# Antibody swaps against a 4'-phosphopantetheinyl transferase domain

The target is a 4'-phosphopantetheinyl transferase domain-containing protein from Mycoplasmatota.

Target sequence: MIGVDLAKISRFANLTDAFIQRFLHLEEYEIYQNITNEKQKQIFLAKIWAIKEAIFKSDNSYSHFDQVKLDITDKGVKHPNFWISISHEEDFLVAFVMKKE

Starting Fv, numbered sequentially along each chain: VH: QVQLVESGGGVVRPGRSLRLSCAASGFTFSSDDMNWVRQAPGKGLEWVAYINYDGSRKYYRDSVKGRFTISRDDSKNTLYLQMNSLRTEDTAVYYCARDYTERIKRLNRVVSYLVWGLGTTVTVSS VL: DIVMTQSPLSLSVTPGEPASISCRSSQSLYGSLADLFIDWYLQKPGHSPQLLIYLGSYRASGVPDRFSGSGSGTEYTLKISRVEAEDVGVYYCMQLGPTFYTFGQGTKLEIK

Structure prediction before any mutation:
């Protein structure tokens, strides 16, 4: 099953911490707290949101986004059960996921 | 233990100013985001303003923007709301509200929700 | 802006009987995440509001299991399986927005 989500990066500016905690896994939240550049914070939040929405669209059992743990590396974002591809241009980010096996 | 005690309410005429204070104790005030929420007589709850832990971000409801200023003094564990150009529709009980963060170890989860003070009454009437 | 609409606005219940309060958001801004941003508060007479339910369905510490929350999309429900005298007060749903909170109008619960 396939999922896709489009996110506007600037929409993730000026979010409250309480709001962010509702969709980040604890380990993702710890990474987020160490980001100092405001634009990079927005991109990080938009990326995680878009991936989790795309995952949910491909498999509705992944409905509790704060419990979905993404592996965030220099080479990209991974999940044991999904292939993930991301592209962004200017203020827009798209996430595409495909369920493995 | 944890307390949020508001003060500075009173009766004033339209166009005047008031400054509300919220004294915080029993927690690390400098680590938490804070809010003001109001309740007009016989009405429901209405969010008014937000300030984050280091004071770098402030947000206001549209009807008070430009008239009200939220601030904090971490050395005094005190949250403030400066209310200028008061109107009769600003009449309400004003609550200080903490974004209290709970760590739920069983679920490996961190979540914030509002914990409220006692309230202070502001009456704006001619 | 999101408008949160509660029904009923007033509820009179015989002790021991169930009660149900619904809350509808004017928009589903969060897609599949909507229920994760819904909290319920109880304001007892003469008191400040206190949290009952967070994340749409999780009971706050000390809240009896006769309280339960559910919902999805734009519609959310708080249920009390057996109303007790201590449950009297005004119930508010709240949607946590990106930069602000939006409350419903409140539902006043009274004992018959």
């Amino acid at each position: 099953m396939i999922g896709v989500d489009l996110a506007k990066i600037s929409r993730f500016a000026n979010l409250t911490d309480a709001f962010i905690q509702r969709f980040l896994h604890l380990e993702e939240y710890e990474i987020y707290q160490n980001i100092t550049n405001e634009k990079q914070k927005q991109i990080f939040l938009a990326k995680i949101w878009a991936i989790k929405e795309a995952i949910f669209k491909s498999d509705n059992s992944y409905s509790h986004f704060d419990q979905v743990k993404l592996d965030i590396t220099d080479k990209g974002v991974k999940h044991p059960n999904f292939w993930i591809s991301i592209s962004h241009e200017e203020d827009f980010l798209v996430a595409f996921v495909m369920k493995k096996e | 233990q944890v307390q949020l005690v508001e003060s500075g309410g009173g009766v004033v005429r339209p166009g005047r100013s008031l400054r509300l204070s919220c004294a915080a104790s029993g927690f690390t005030f400098s680590s938490d985001d804070m809010n003001w929420v109001r309740q007009a007589p016989g009405k429901g709850l209405e969010w008014v303003a937000y300030i984050n832990y280091d004071g770098s971000r402030k947000y206001y409801r549209d009807s008070v923007k430009g008239r009200f200023t939220i601030s904090r003094d971490d050395s005094k564990n005190t949250l403030y709301l400066q209310m200028n150009s008061l109107r009769t529709e600003d009449t309400a009980v004003y609550y200080c509200a903490r974004d209290y963060t709970e760590r739920i170890k069983r679920l490996n989860r961190v979540v914030s929700y509002l914990v409220w003070g006692l309230g202070t009454t502001v009456t704006v009437s001619s | 802006d999101i408008v949160m609409t509660q029904s009923p606005l007033s509820l009179s219940v015989t002790p021991g009987e169930p009660a149900s309060i619904s809350c509808r958001s004017s928009q589903s801004l969060y897609g599949s995440l909507a229920d994760l941003f819904i909290d319920w508060y109880l304001q007892k007479p003469g008191h400040s509001p206190q949290l009952l339910i967070y994340l749409g369905s999780y009971r706050a510490s000390g809240v009896p299991d006769r309280f339960s929350g559910s919902g999805s999309g734009t519609e959310y429900t708080l249920k009390i399986s057996r109303v007790e005298a201590e449950d009297v007060g005004v119930y508010y749903c709240m949607q946590l927005g990106p930069t602000f909170y939006t409350f419903g109008q409140g539902t006043k619960l009274e004992i018959k």

All structures are computer models, and all effects on binding are predicted from them rather than measured.

## CDR-H3 and CDR-L1

Trial 1 makes VH R109T in the starting design, the first reference. The arginine lies against target D66 and Q67, forming a salt bridge with D66. With this swap, the predicted hold on the target loosens sharply. No reliable binding arrangement emerges, perhaps because threonine lacks arginine's reach and charge.

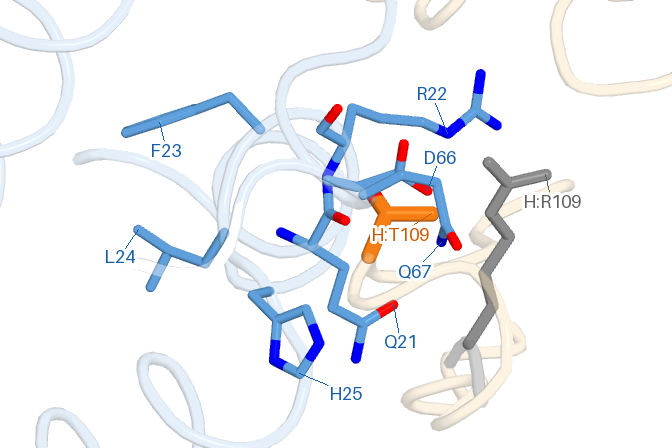
VH R109T overlaid on the reference pose near target D66 and Q67, with the old side chain gray, the new one orange and target residues blue. Only one of the repeated predictions is pictured each time, with dashes for its possible hydrogen bonds; a bond that most other predictions lack is treated as absent in the text.

Trial 2 makes VL F37W, where phenylalanine sits among target F19, R22 and W49. Following the swap, predicted binding is reduced. Tryptophan keeps those partners and VH T101 gains a hydrogen bond to target Q21, but VL L33 loses target W49. The larger ring may crowd its own loop.

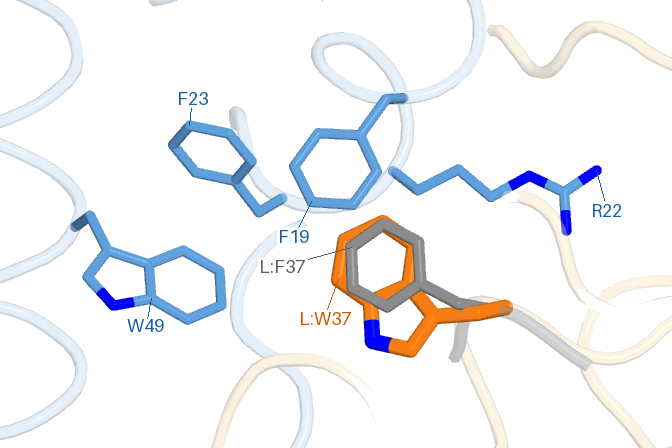
VL F37W among target F19, R22, F23 and W49.

Trial 3 combines VH L107Q with VL Y30V, L33I and D39S. VH L107 grazes target Q67. VL Y30 meets target F19 and W49, VL L33 meets W49 and F65, and VL D39 pairs with R22. Built into the reference, these swaps greatly loosen modelled binding. The variant's placement is uncertain. Losing an aromatic ring and a salt bridge could both matter, but neither is isolated.

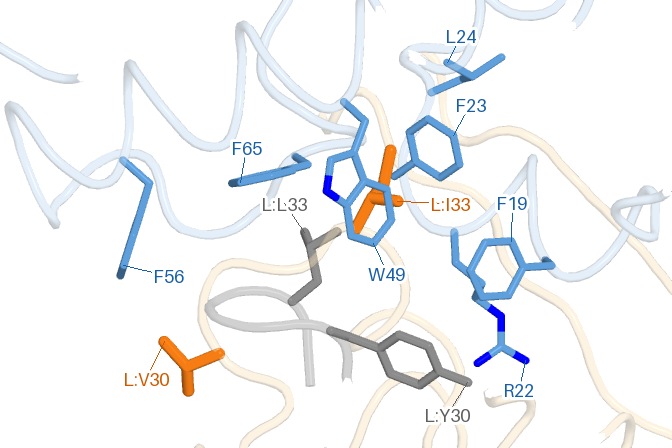
VL L33I and Y30V overlaid on the reference pose near target F19, W49 and F65.

## The loops around target T16 to R22

Trial 4 makes VH Y50I with VL S32R, L96F and G97K. VH Y50 rests on target T16, while VL S32 hydrogen-bonds to target E53 and touches F56. VL L96 covers target A18 and F19, and VL G97 brushes T16 and F19. The modelling suggests much looser binding than the reference. It yields no dependable contacts, and the enlarged VL side chains may not fit.

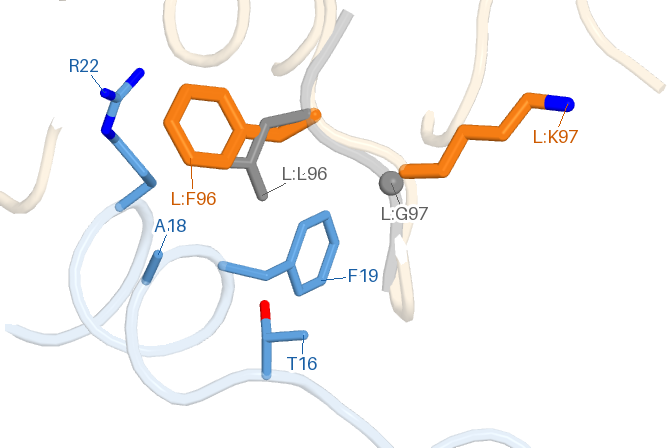
VL L96F and G97K beside target T16, A18, F19 and R22.

Trial 5 makes VH L107I, V111T and Y113F with VL L55Y. VH V111 and VL L55 lie against target R22, which VH Y113 only skims, and VH L107 grazes target Q67. Predicted binding for this variant shows a large loss relative to the reference.

VH T111 now hydrogen-bonds to target R22 and touches A18 and Q21, while VL Y55 spans target R22 and D66. VH I107 grazes target D66, and VH F113 has no lasting partner. Despite new hydrogen bonds elsewhere, VH R109 loses its packing against target D66, VH V110 leaves target Q21 and L26, and VH D33 approaches the like-charged target D17. The rearrangement plausibly costs more than the added bonds return.

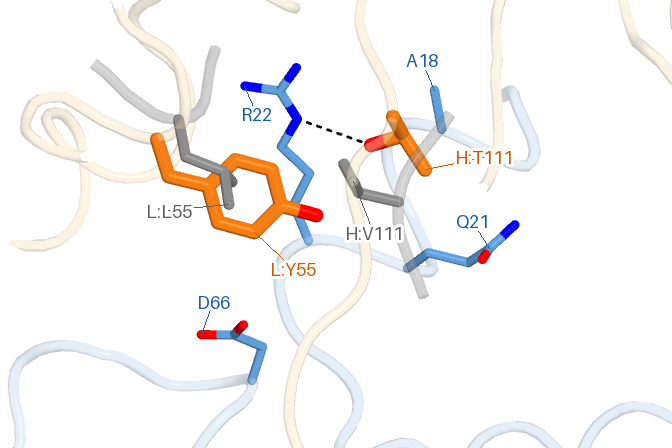
VL L55Y and VH V111T with target A18, Q21, R22 and D66.

Trial 6 tests VL L96F alone, replacing the leucine over target A18 and F19. The swap is flagged for a large predicted affinity loss. The complex cannot be placed reliably, suggesting that a rigid ring fits poorly against this helix. This swap could by itself account for trial 4, though that does not clear its companions.

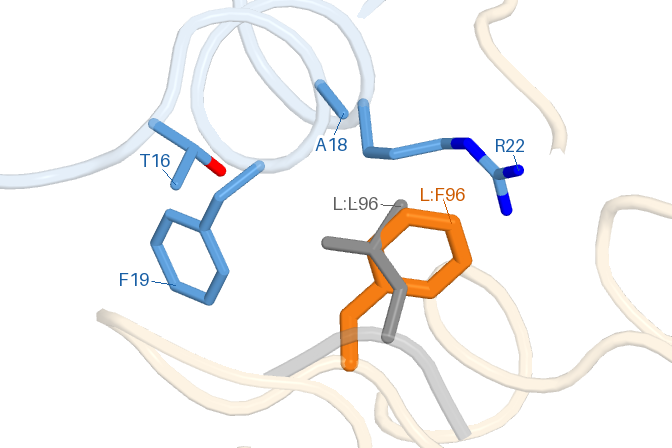
VL L96F facing target T16, A18, F19 and R22.

Trial 7 makes VL D39E, lengthening the acid that pairs with target R22. With glutamate, the computed hold loosens markedly. The salt bridge survives, but VH V111 loses its contact with that arginine. The extra methylene may shift target R22, so charge alone seems insufficient.

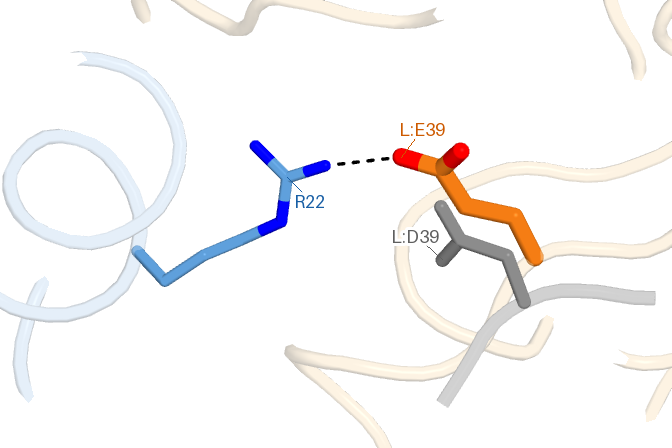
VL D39E next to target R22.

Trial 8 joins VH Y50F and R109Q to VL S32N and L96F. The original VH residues contact target T16, D66 and Q67, and the VL pair contacts target E53, F56, A18 and F19. Following these swaps, predicted binding is greatly reduced. No trustworthy pose results, consistent with the earlier costs of VL L96F and of replacing VH R109.

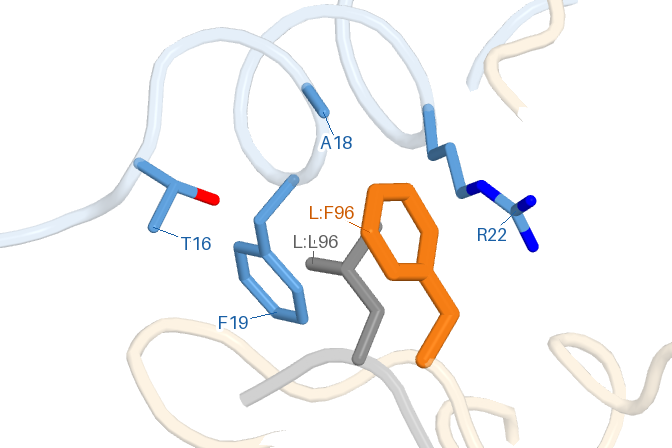
VL L96F, one of this trial's swaps, near target A18, F19 and R22.

Trial 9 makes VL P98T. The proline touches target F19 and shares a backbone hydrogen bond with target T16. Introduced into the reference, the swap substantially loosens modelled binding. Threonine keeps both contacts and adds target L15, yet VH V111 loses target R22 and VH S112 loses its hydrogen bonds to target Q21. Proline's rigidity may help align both chains on the helix.

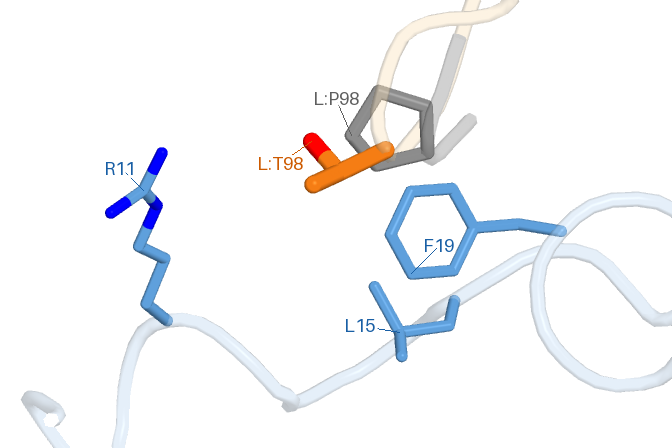
VL P98T with target R11, L15 and F19.

## CDR-H3 along target Q21 to Y29

Trial 10 makes VH V110I, still on the starting design. The valine nestles against target Q21 and L26. The modelled complex suggests tighter binding, and the variant becomes the reference. Isoleucine contacts target Q21 and Y29, probably because its extra carbon reaches the aromatic ring while preserving valine's branching. VL L36 also settles against target R22, although VH D33 now sits near the like-charged target D17.

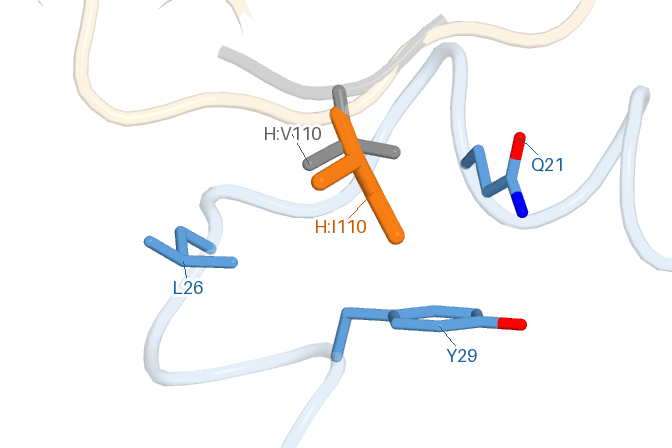
VH V110I among target Q21, L26 and Y29.

Trial 11 makes VH R109F, I110N and S112T with VL F37E. In this reference, VH R109 hydrogen-bonds to the target backbone at R22, L24 and F65. VH I110 meets target Q21 and Y29, VH S112 touches A18 and bonds to Q21 and R22, and VL F37 sits among target F19, R22, F23 and W49. The predicted result is a large loss of binding. The new contacts are unresolved, but removing arginine's hydrogen bonds and putting an acid among aromatic rings are plausible costs.

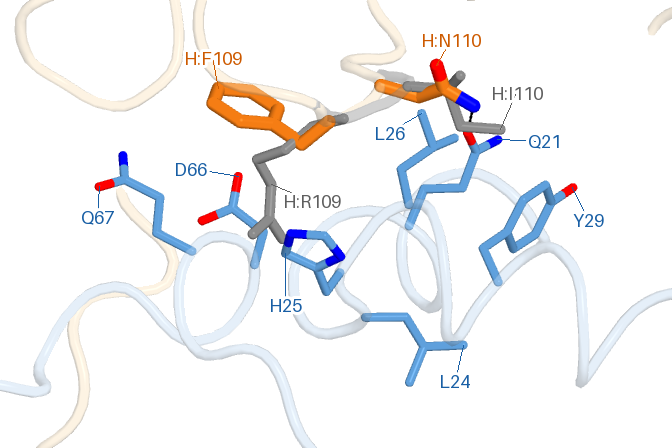
VH R109F and I110N near target Q21, L24, Y29 and D66.

Trial 12 makes VH I110N and V111D with VL L36Y and L55I. VH I110 meets target Q21 and Y29, VH V111 and VL L36 flank target R22, and both VL leucines touch target F65. This set is flagged for a steep drop in predicted affinity. No convincing complex forms. Polar replacements may spoil the nonpolar face of CDR-H3, although VH I110N is never tested alone.

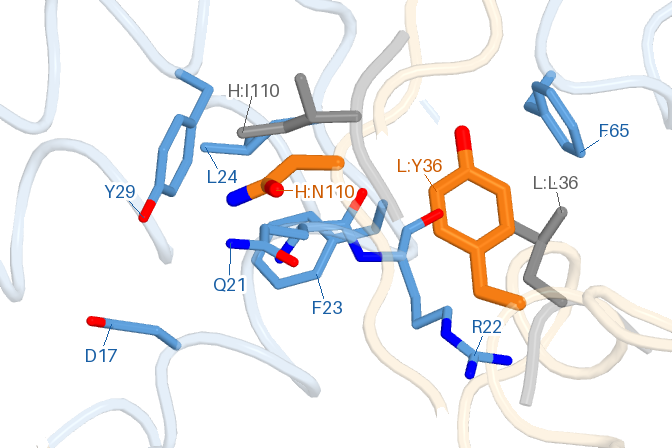
VL L36Y and VH I110N overlaid on the reference pose near target Q21, R22, Y29 and F65.

## Around target D17, E30 and E53

Trial 13 makes VH D33R and R57M with VL Y58V and G97Q. VH D33 faces the like-charged target D17. The others make only glancing contacts: VH R57 with target N14 and L15, VL Y58 with F65 and D66, and VL G97 with T16 and F19. With these swaps, the predicted hold tightens, and all four enter the reference.

VH R33 forms a salt bridge with target D17, VH M57 rests on target N14, and VH N108 gains a hydrogen bond to target E27. VL V58 has no persistent contact, and VL Q97 skims target F19. Turning repulsion into attraction is an appealing explanation, but the credit belongs to the set.

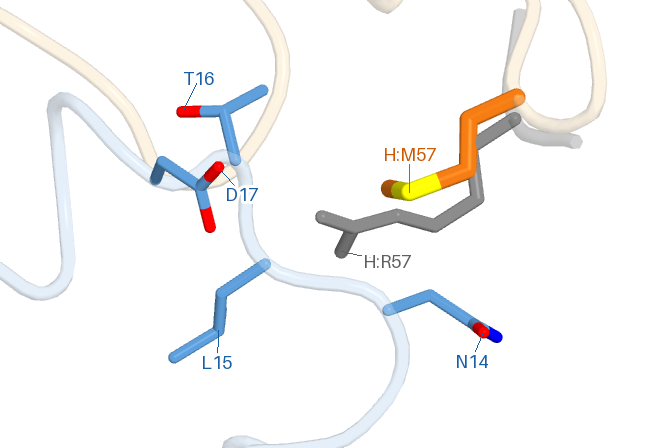
VH R57M beside target N14, L15, T16 and D17.

Trial 14 makes VH R103S with VL G31E, Q97L and Y101F. VH R103 forms a salt bridge with target E30, while the VL residues brush target E53, F19 and A18, respectively. Following the swaps, computed binding is strongly reduced. The pose is uncertain. The missing bridge and a new acid near target E53 could each contribute.

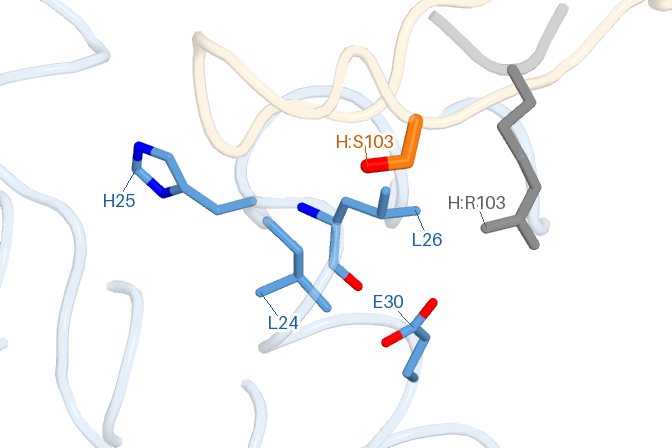
VH R103S overlaid on the reference pose near target H25, L26 and E30.

Trial 15 makes VL S32A. The serine touches target F56 and hydrogen-bonds to target E53 through both backbone and side chain. Placed in the reference, alanine loosens predicted binding. It keeps target F56 but loses the bonds to E53, suggesting that the hydroxyl helps anchor CDR-L1. Contacts also shift elsewhere: VL D35 gains a hydrogen bond to target H64, for example, while VH R33, N108 and R109 lose polar links to target D17, E27 and R22, respectively.

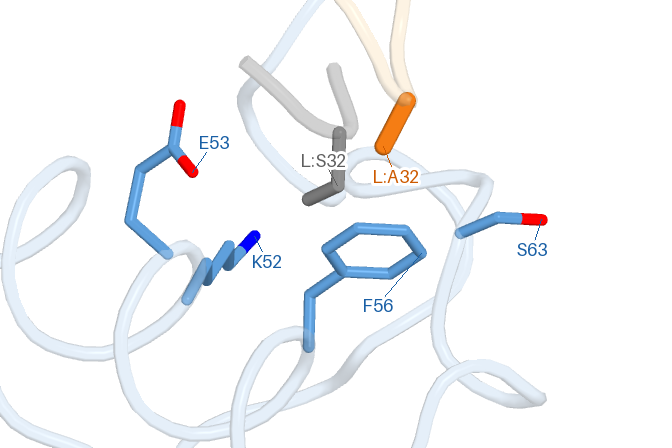
VL S32A with target K52, E53, F56 and S63.

## The whole interface

The best design comes from trial 13 and carries VH D33R, R57M and V110I with VL Y58V and G97Q. Its predicted binding is far better than that of the start.

Final sequence: VH: QVQLVESGGGVVRPGRSLRLSCAASGFTFSSDRMNWVRQAPGKGLEWVAYINYDGSMKYYRDSVKGRFTISRDDSKNTLYLQMNSLRTEDTAVYYCARDYTERIKRLNRIVSYLVWGLGTTVTVSS VL: DIVMTQSPLSLSVTPGEPASISCRSSQSLYGSLADLFIDWYLQKPGHSPQLLIYLGSVRASGVPDRFSGSGSGTEYTLKISRVEAEDVGVYYCMQLQPTFYTFGQGTKLEIK

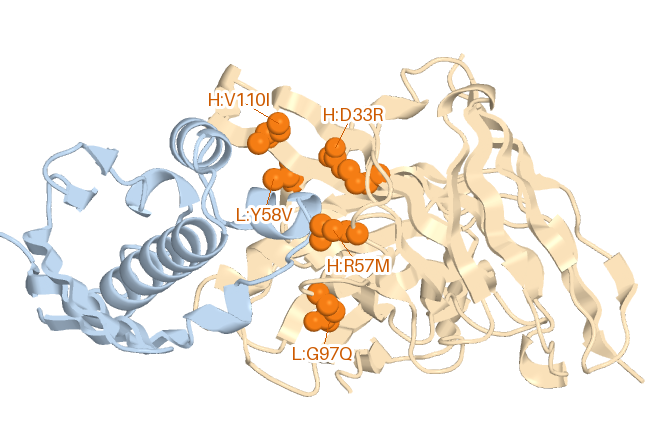
The final complex, with the target pale blue, the binder pale orange and side chains that differ from the start as orange spheres.

The predictions favor a binder that surrounds target R22 with a short acid at VL 39 and nonpolar side chains at VH 111 and VL 36, 37 and 96. VL Y30 and F37 cover target F19 and W49, while VL P98 holds the target T16 backbone. Serines at VH 112 and VL 32 supply hydrogen bonds to target Q21 and E53. Around this core, the models favor isoleucine at VH 110 and arginine at VH 109. Arginines at VH 33 and 103 complement target D17 and E30, though their support comes only from combined swaps.

The predictions argue against enlarging VL F37, D39 or L96, replacing VL P98 with threonine, shortening VH R109 or removing the VL S32 hydroxyl. Even a swap that keeps its own contacts can weaken predicted binding when its neighbors lose theirs.